Engineer: The target is ferrous iron transport protein A from Eubacteriales.

Target sequence: MIFLRLSELKANQSAIVHYIDNNLNIKRRLEDLGVISGTLITCTAKSPLGDPSAYRIRQTIIALRKQDAQHIIIGEVSPWIK

Starting minibinder sequence: EEEEEEEEEGLSDEELVKRLKERIKKLLKLMGIKDVFIDTDNPKELRSLYKIFKKQYEAMLAQ

Predicted complex (target, then binder):
């Protein structure tokens, strides 16, 4: 299994969240939204200027800067995770 | 940079951020998104997000 950082997920790619680095001050808020181990997360858009990027989790969309997204560890990246 | 012209004078960065976030949330609701979390208060970043979501919404309508 190859692990990446959420900041590396490209537009229209999906991945399974593995964990959130303890160095992220919004970790608990993200966990409350469902950014937890095993949850599917999809990058819906990347900003042309670099930040922020948009991600969908369940019925929520989140917009994160690279500074924060790099602390979210993901795996199983594929447009075909189904 | 150009977006400021429409909401231009007299607006603080705080008011601009608030309006941009409200516009983004309204746009996402039109696309069927129930909740939204945005971790930035930078107006330039919010304008970039708005443009992205607006483009996505327009693409949805055109299919």
């Amino acid at each position: 299994m190859i692990f990446l950082r959420l900041s590396e997920l490209k537009a229209n790619q999906s991945a399974i969240v593995h964990y959130i680095d303890n160095n992220l001050n919004i970790k608990r808020r993200l966990e409350d939204l469902g950014v937890i181990s095993g949850t599917l997360i999809t990058c819906t858009a990347k900003s042309p200027l670099g930040d922020p990027s948009a991600y969908r989790i369940r019925q929520t969309i989140i917009a994160l800067r690279k500074q924060d997204a790099q602390h979210i560890i993901i795996g199983e990246v594929s447009p075909w995770i189904k | 940079e150009e977006e400021e012209e429409e909401e231009e004078e007299g607006l603080s960065d705080e008011e601009l951020v608030k309006r941009l976030k409200e516009r983004i949330k309204k746009l996402l609701k039109l696309m069927g998104i129930k909740d939204v979390f945005i971790d930035t208060d930078n107006p330039k970043e919010l304008r970039s997000l708005y443009k992205i979501f607006k483009k996505q919404y327009e693409a949805m309508l055109a299919q």

Analyst: All structures and substitution effects here are computed predictions, not measurements.

Engineer: What does D35R do? Binder Asp35, in the strand, lies against target Thr60 and forms backbone hydrogen bonds with Gln59 and Ile61.

Analyst: It is predicted to strengthen binding greatly, and this variant becomes the baseline. Arg35 keeps those contacts, touches target Leu33, and hydrogen-bonds to Thr60 and the backbone of Asp32 and Leu33. Its length and hydrogen-bond donors probably let it engage groups that aspartate cannot.

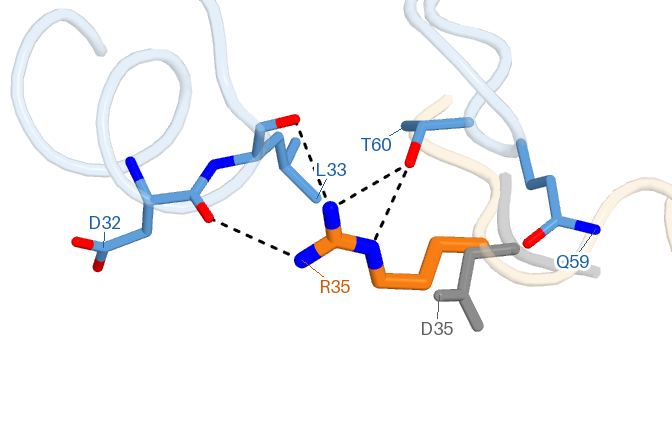
D35R, with the old side chain gray, the new one orange, and target Asp32, Leu33, Gln59 and Thr60 blue. Here and below, any dashes link polar atoms that lie close in one sampled model; the text follows the consensus of the predictions, so the two can differ.

Engineer: And D39F? In the loop after the strand, binder Asp39 pairs its backbone with target Ala63, touches Leu64 and sits near the similarly charged Asp68.

Analyst: This variant is far less likely to bind, by the model, so Asp39 stays. The binder cannot be placed reliably, leaving no contacts to explain why.

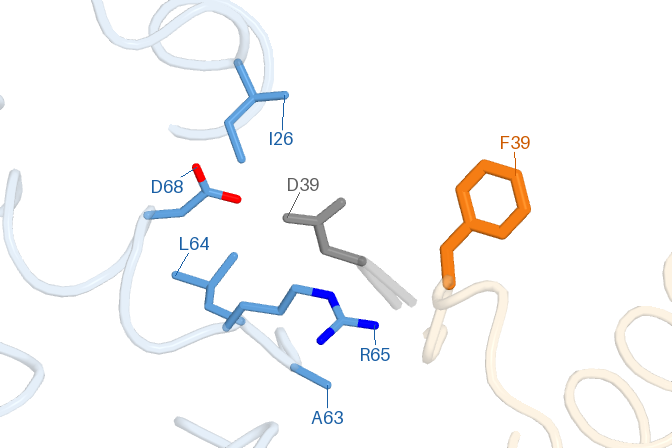
D39F overlaid on the baseline pose, near target Ile26, Ala63, Leu64 and Asp68.

Engineer: What about F37H? Binder Phe37, in the strand, nestles against target Ile26, Arg29, Leu30, Leu33, Ile62 and Leu64.

Analyst: The predicted effect is negative, and it is dropped. His37 retains the backbone bonds to target Ile61 and Ala63 but loses Ile26, Leu30 and Leu64. A smaller, more polar ring probably suits this largely hydrophobic patch less well.

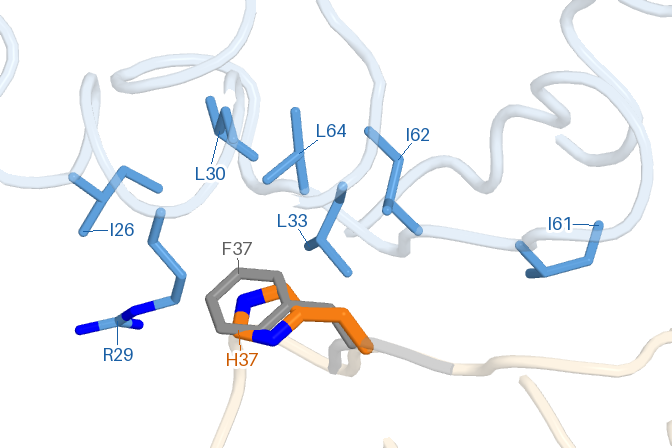
F37H beside target Ile26, Arg29, Leu30, Leu33, Ile62 and Leu64.

Engineer: How do I33F, I38V and L49E fare together? The binder's loop residue Ile33 contacts target Gln59, Thr60 and Ile61, its strand residue Ile38 grazes Ala63, and its third-helix Leu49 meets Pro52.

Analyst: They are predicted to weaken binding sharply and are discarded. No dependable pose emerges. Crowding at binder position 33 or a charge against target Pro52 could be responsible, but the effects cannot be separated.

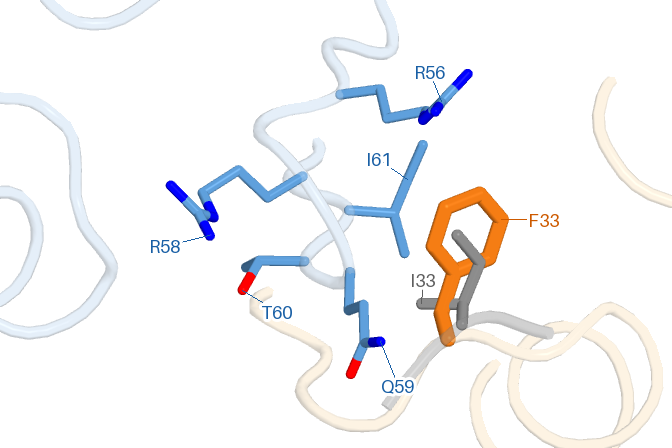
I33F near target Arg56, Gln59, Thr60 and Ile61.

Engineer: What happens with E45D? Binder Glu45, in the third helix, touches target Asp51 and Pro52 and forms a salt bridge with Arg65.

Analyst: The variant is predicted to bind more weakly, so Glu45 remains. Asp45 keeps only the contact with target Pro52. The charge is unchanged, which suggests that the shorter side chain cannot reach Arg65.

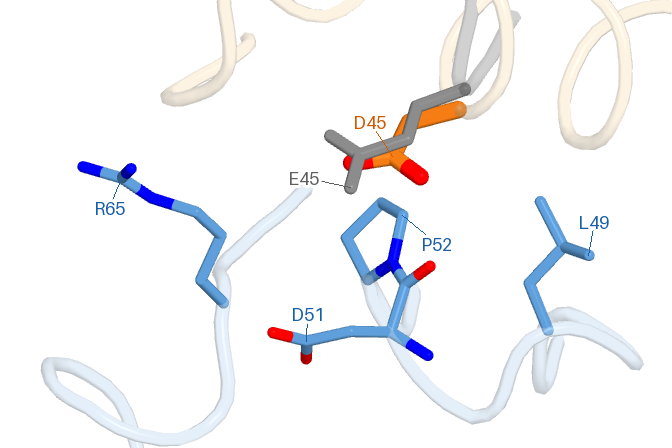
E45D with target Leu49, Asp51, Pro52 and Arg65.

Engineer: And T40D? Binder Thr40, in the loop after the strand, rests on target Pro52 and hydrogen-bonds to Arg65.

Analyst: This variant is more likely to bind, by the model, and becomes the baseline. Asp40 lies against both target residues and forms a salt bridge with Arg65. Replacing a neutral hydrogen bond with a charge pair is the likely benefit, though contacts also shift elsewhere.

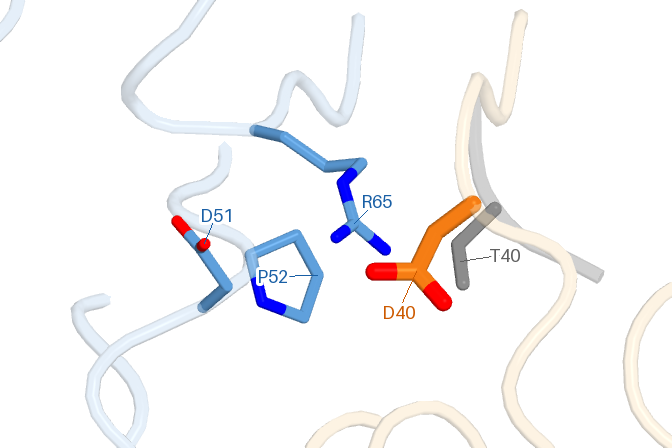
T40D beside target Asp51, Pro52 and Arg65.

Engineer: What about F37G, D39N and D40N together? Along the binder's strand and following loop, Phe37 covers the hydrophobic patch, Asp39 bonds to target Ala63, and Asp40 pairs with target Arg65.

Analyst: The predicted effect is strongly negative, and the baseline stands. There is no trustworthy pose to inspect. Losing the aromatic ring and the salt bridge could both matter, as could glycine's flexibility within a strand.

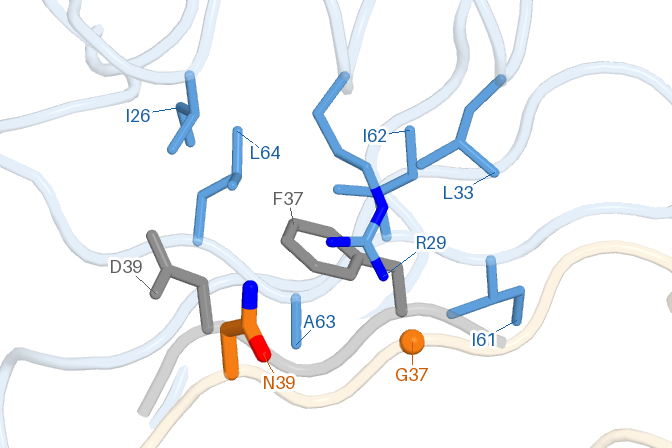
F37G and D39N overlaid on the baseline pose, near target Arg29, Leu33, Ile62 and Ala63.

Engineer: What does K34R do? Binder Lys34, in the loop before the strand, touches target Gln59 and shares a backbone hydrogen bond with it.

Analyst: Predicted binding is essentially unchanged, so the baseline keeps Lys34. Arg34 makes the same contacts, and a backbone bond presumably works with either long, positive side chain.

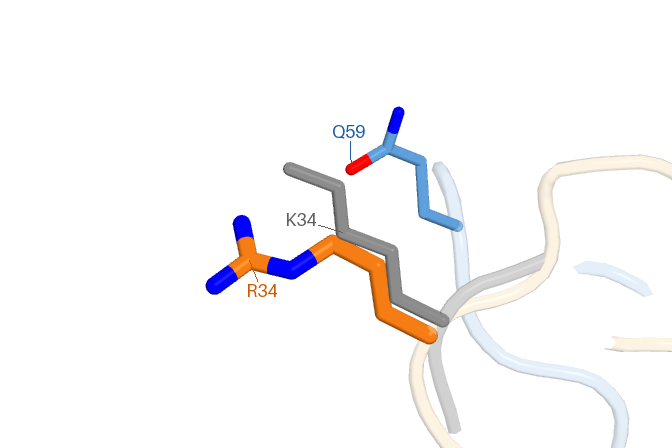
K34R next to target Gln59.

Engineer: How about I38L, K44R and I52Y? The binder's strand residue Ile38 contacts target Ala63. In its third helix, Lys44 skims target Leu49, and Ile52 skims the target stretch from Ala45 to Pro48.

Analyst: Together they are predicted to weaken binding, and none is kept. Tyr52 settles against target Thr44 and Ala45, while Leu38 and Arg44 make only glancing contact. Binder Ser48 loses its hydrogen bond to target Ser47. The bulky tyrosine may nudge the helix, but no substitution is isolated here.

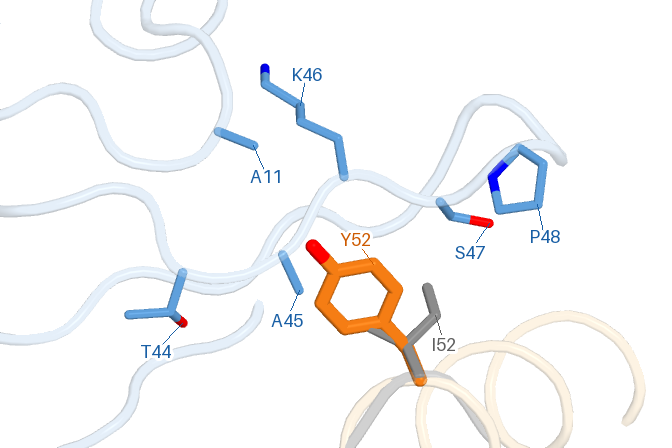
I52Y beside target Thr44, Ala45, Lys46, Ser47 and Pro48.

Engineer: And R35Q? The binder's strand residue Arg35 currently lies against target Leu33 and Thr60, with backbone bonds to Gln59 and Ile61.

Analyst: By the model, this variant is much less likely to bind, so Arg35 stays. Its placement is too uncertain to interpret. Since both glutamine and aspartate trail arginine, reach or positive charge probably matters here.

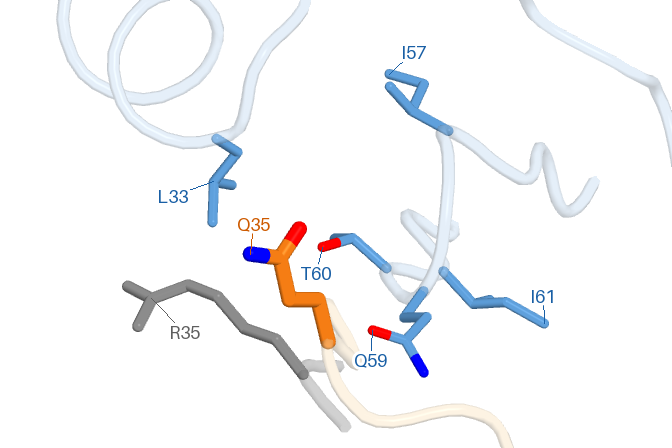
R35Q overlaid on the baseline pose, near target Leu33, Gln59, Thr60 and Ile61.

Engineer: What about E1S, K34R and D39F? All sit in binder loops. Glu1 has no consistent partner, Lys34 contacts target Gln59, and Asp39 bonds to target Ala63 near Asp68.

Analyst: The variant is predicted to bind more tightly, and all three enter the baseline. Ser1 has no stable contact, while Arg34 and Phe39 keep the backbone bonds. Phe39 also covers target Ile26, Arg29, Leu30, Leu33, Ile62 and Leu64, as binder Phe37 gives up Arg29 and Leu30 and gains target Thr60.

Filling that patch and removing a repulsive charge plausibly help. Yet D39F alone fares very poorly on the earlier baseline, so it cannot take sole credit. Its effect may depend on binder Asp40 or the accompanying substitutions.

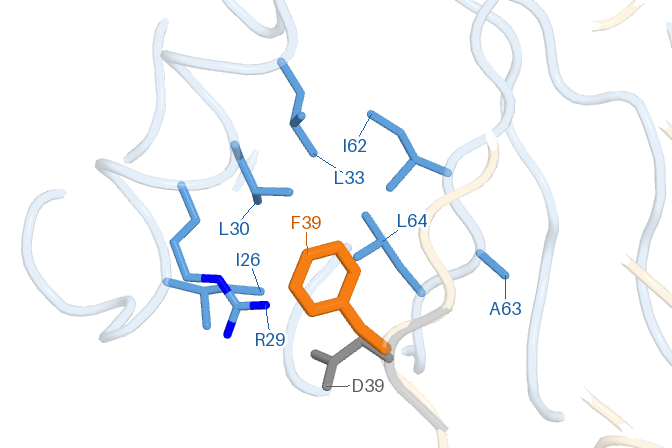
D39F among target Ile26, Arg29, Leu30, Leu33, Ile62 and Leu64.

Engineer: How do G32L, I38A and I52V fare? The binder's loop residue Gly32 brushes target Gln59, its strand residue Ile38 meets Ala63, and its third-helix Ile52 rests on Ser47.

Analyst: They are predicted to weaken binding greatly and are set aside. Without a reliable complex, the cause is unclear. The loop may need glycine's flexibility, or trimming both isoleucines may loosen the packing.

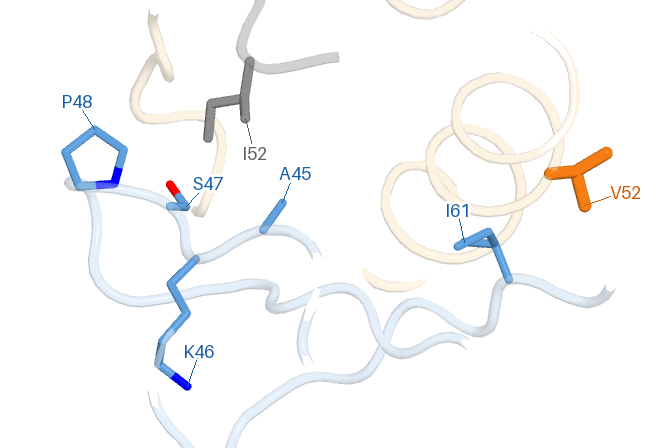
I52V overlaid on the baseline pose, near target Ala45, Lys46, Ser47 and Pro48.

Engineer: What does F37Y do? In the strand, binder Phe37 now touches target Leu33 and Thr60, with backbone bonds to Ile61 and Ala63.

Analyst: The predicted effect is about neutral, and Phe37 stays. Tyr37 reproduces those contacts. With binder Phe39 occupying the hydrophobic patch, this position seems to have room for a hydroxyl without gaining from it.

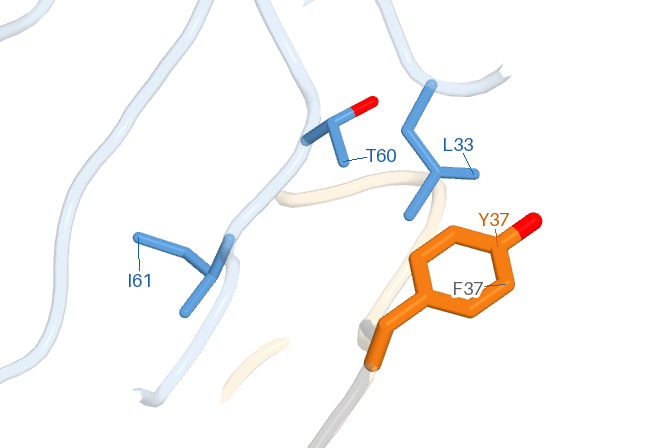
F37Y beside target Leu33, Thr60 and Ile61.

Engineer: And D40Y? The binder's loop residue Asp40 touches target Pro52 and makes a salt bridge with Arg65.

Analyst: This variant is predicted to bind more weakly, so Asp40 remains. Tyr40 contacts target Pro52, Leu64 and Arg65, and hydrogen-bonds to Asp68 and the Arg65 backbone. However, the salt bridge disappears, and binder Phe39 loses target Leu33 and its backbone bond to Ala63. Those losses probably outweigh the gains.

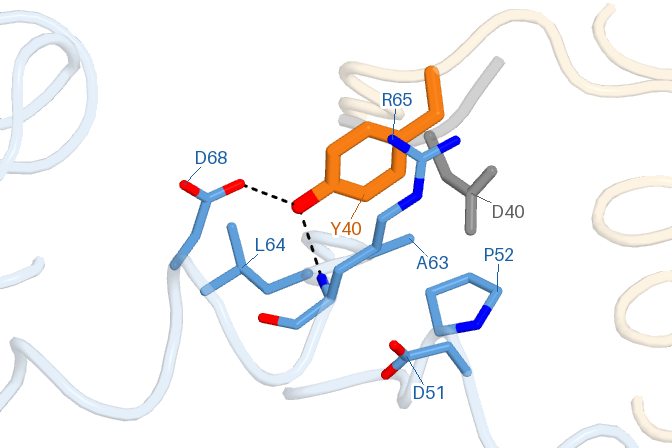
D40Y with target Pro52, Ala63, Leu64, Arg65 and Asp68.

Engineer: What about L28G, R35A and I38Q? Binder Leu28, in the second helix, leans on target Ile61. In the binder's strand, Arg35 hydrogen-bonds to target Gln59, Thr60 and Ile61, and Ile38 touches target Ala63.

Analyst: The combination is far less likely to bind, by the model, and is rejected. It yields no credible pose. Removing arginine fits the earlier pattern at position 35, but glycine could also destabilize the helix, and the share due to I38Q is unknown.

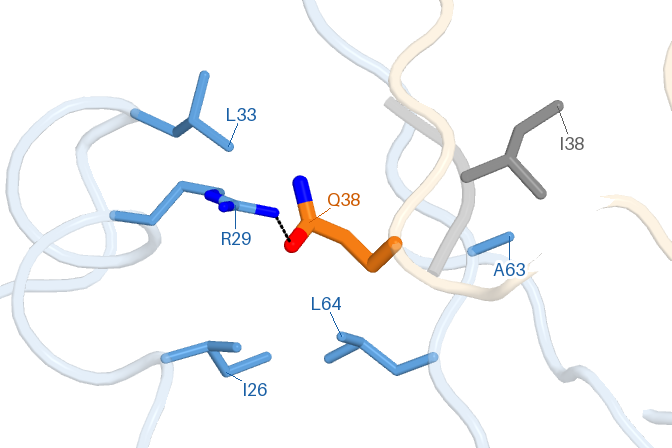
I38Q near target Ile26, Arg29, Leu33, Ala63 and Leu64.

Engineer: What happens with E45I? Binder Glu45, in the third helix, sits against the similarly charged target Asp51 while forming a salt bridge with Arg65.

Analyst: The predicted effect is large and negative, so Glu45 stays. Ile45 touches only target Pro52. Binder Asp40 loses that proline, and binder Ser48 loses target Ser47 and Leu49. Together with E45D, this suggests that reaching Arg65 is worth the repulsion from Asp51.

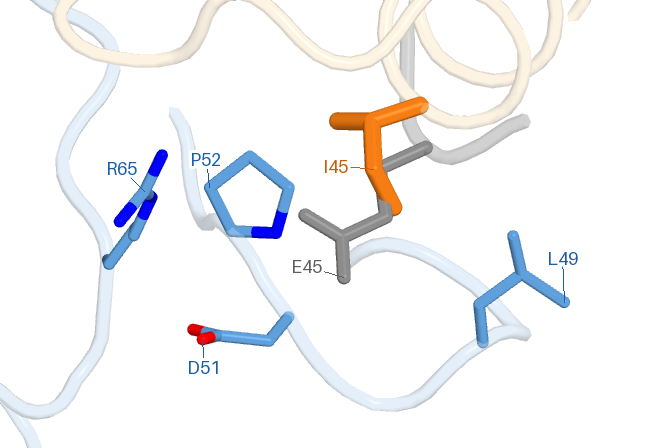
E45I beside target Leu49, Asp51, Pro52 and Arg65.

Engineer: And Q56R? Binder Gln56, in the third helix, hydrogen-bonds to the backbone of target Thr44.

Analyst: The variant is predicted to bind about as tightly, and the baseline is unchanged. The arginine keeps that bond and adds one to the Thr44 side chain. The extra bond may merely replace one with water.

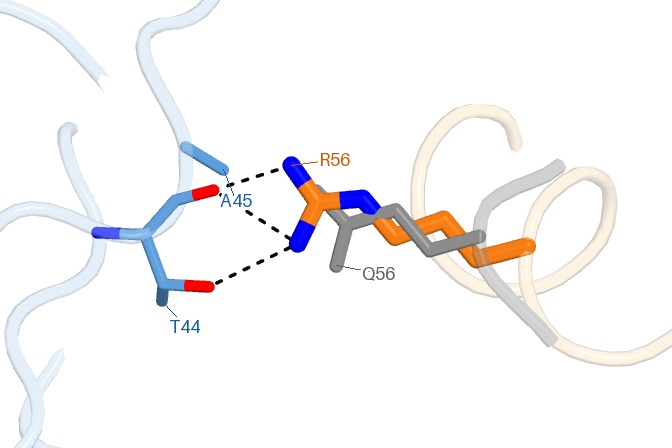
Q56R next to target Thr44 and Ala45.

Engineer: Which design is best overall?

Analyst: The one carrying E1S, K34R, D35R, D39F and T40D. By the model, it is far more likely to bind than the starting design, and its interface is confidently predicted.

Final sequence: SEEEEEEEEGLSDEELVKRLKERIKKLLKLMGIRRVFIFDDNPKELRSLYKIFKKQYEAMLAQ

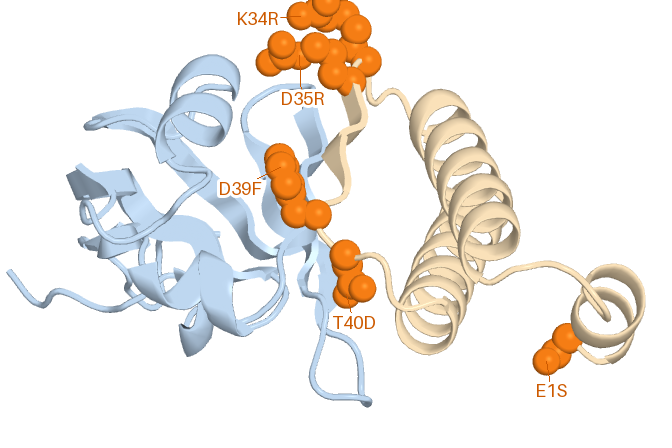
The final complex, with the target pale blue, the binder pale orange, and side chains that differ from the start as orange spheres.

Engineer: What does this target want from a binder?

Analyst: The predictions favor a binder strand that, with its flanking residues, pairs with the backbone of target Gln59, Ile61 and Ala63. Along it, they favor arginine at binder position 35, phenylalanine or tyrosine at 37, and phenylalanine at 39 on the target's hydrophobic patch around Leu30 and Ile62. That last preference depends on the surrounding sequence.

They also favor acidic side chains that reach target Arg65: aspartate at binder position 40 and the longer glutamate at 45. Binder Leu28, Ile33, Ile38, Leu49 and Ile52 supply nonpolar packing, though their individual importance is unresolved because they change only in combinations.

The predictions argue against replacing binder Arg35, shrinking the ring that covers the hydrophobic patch, or giving up either salt bridge, even for a side chain that touches more of the target.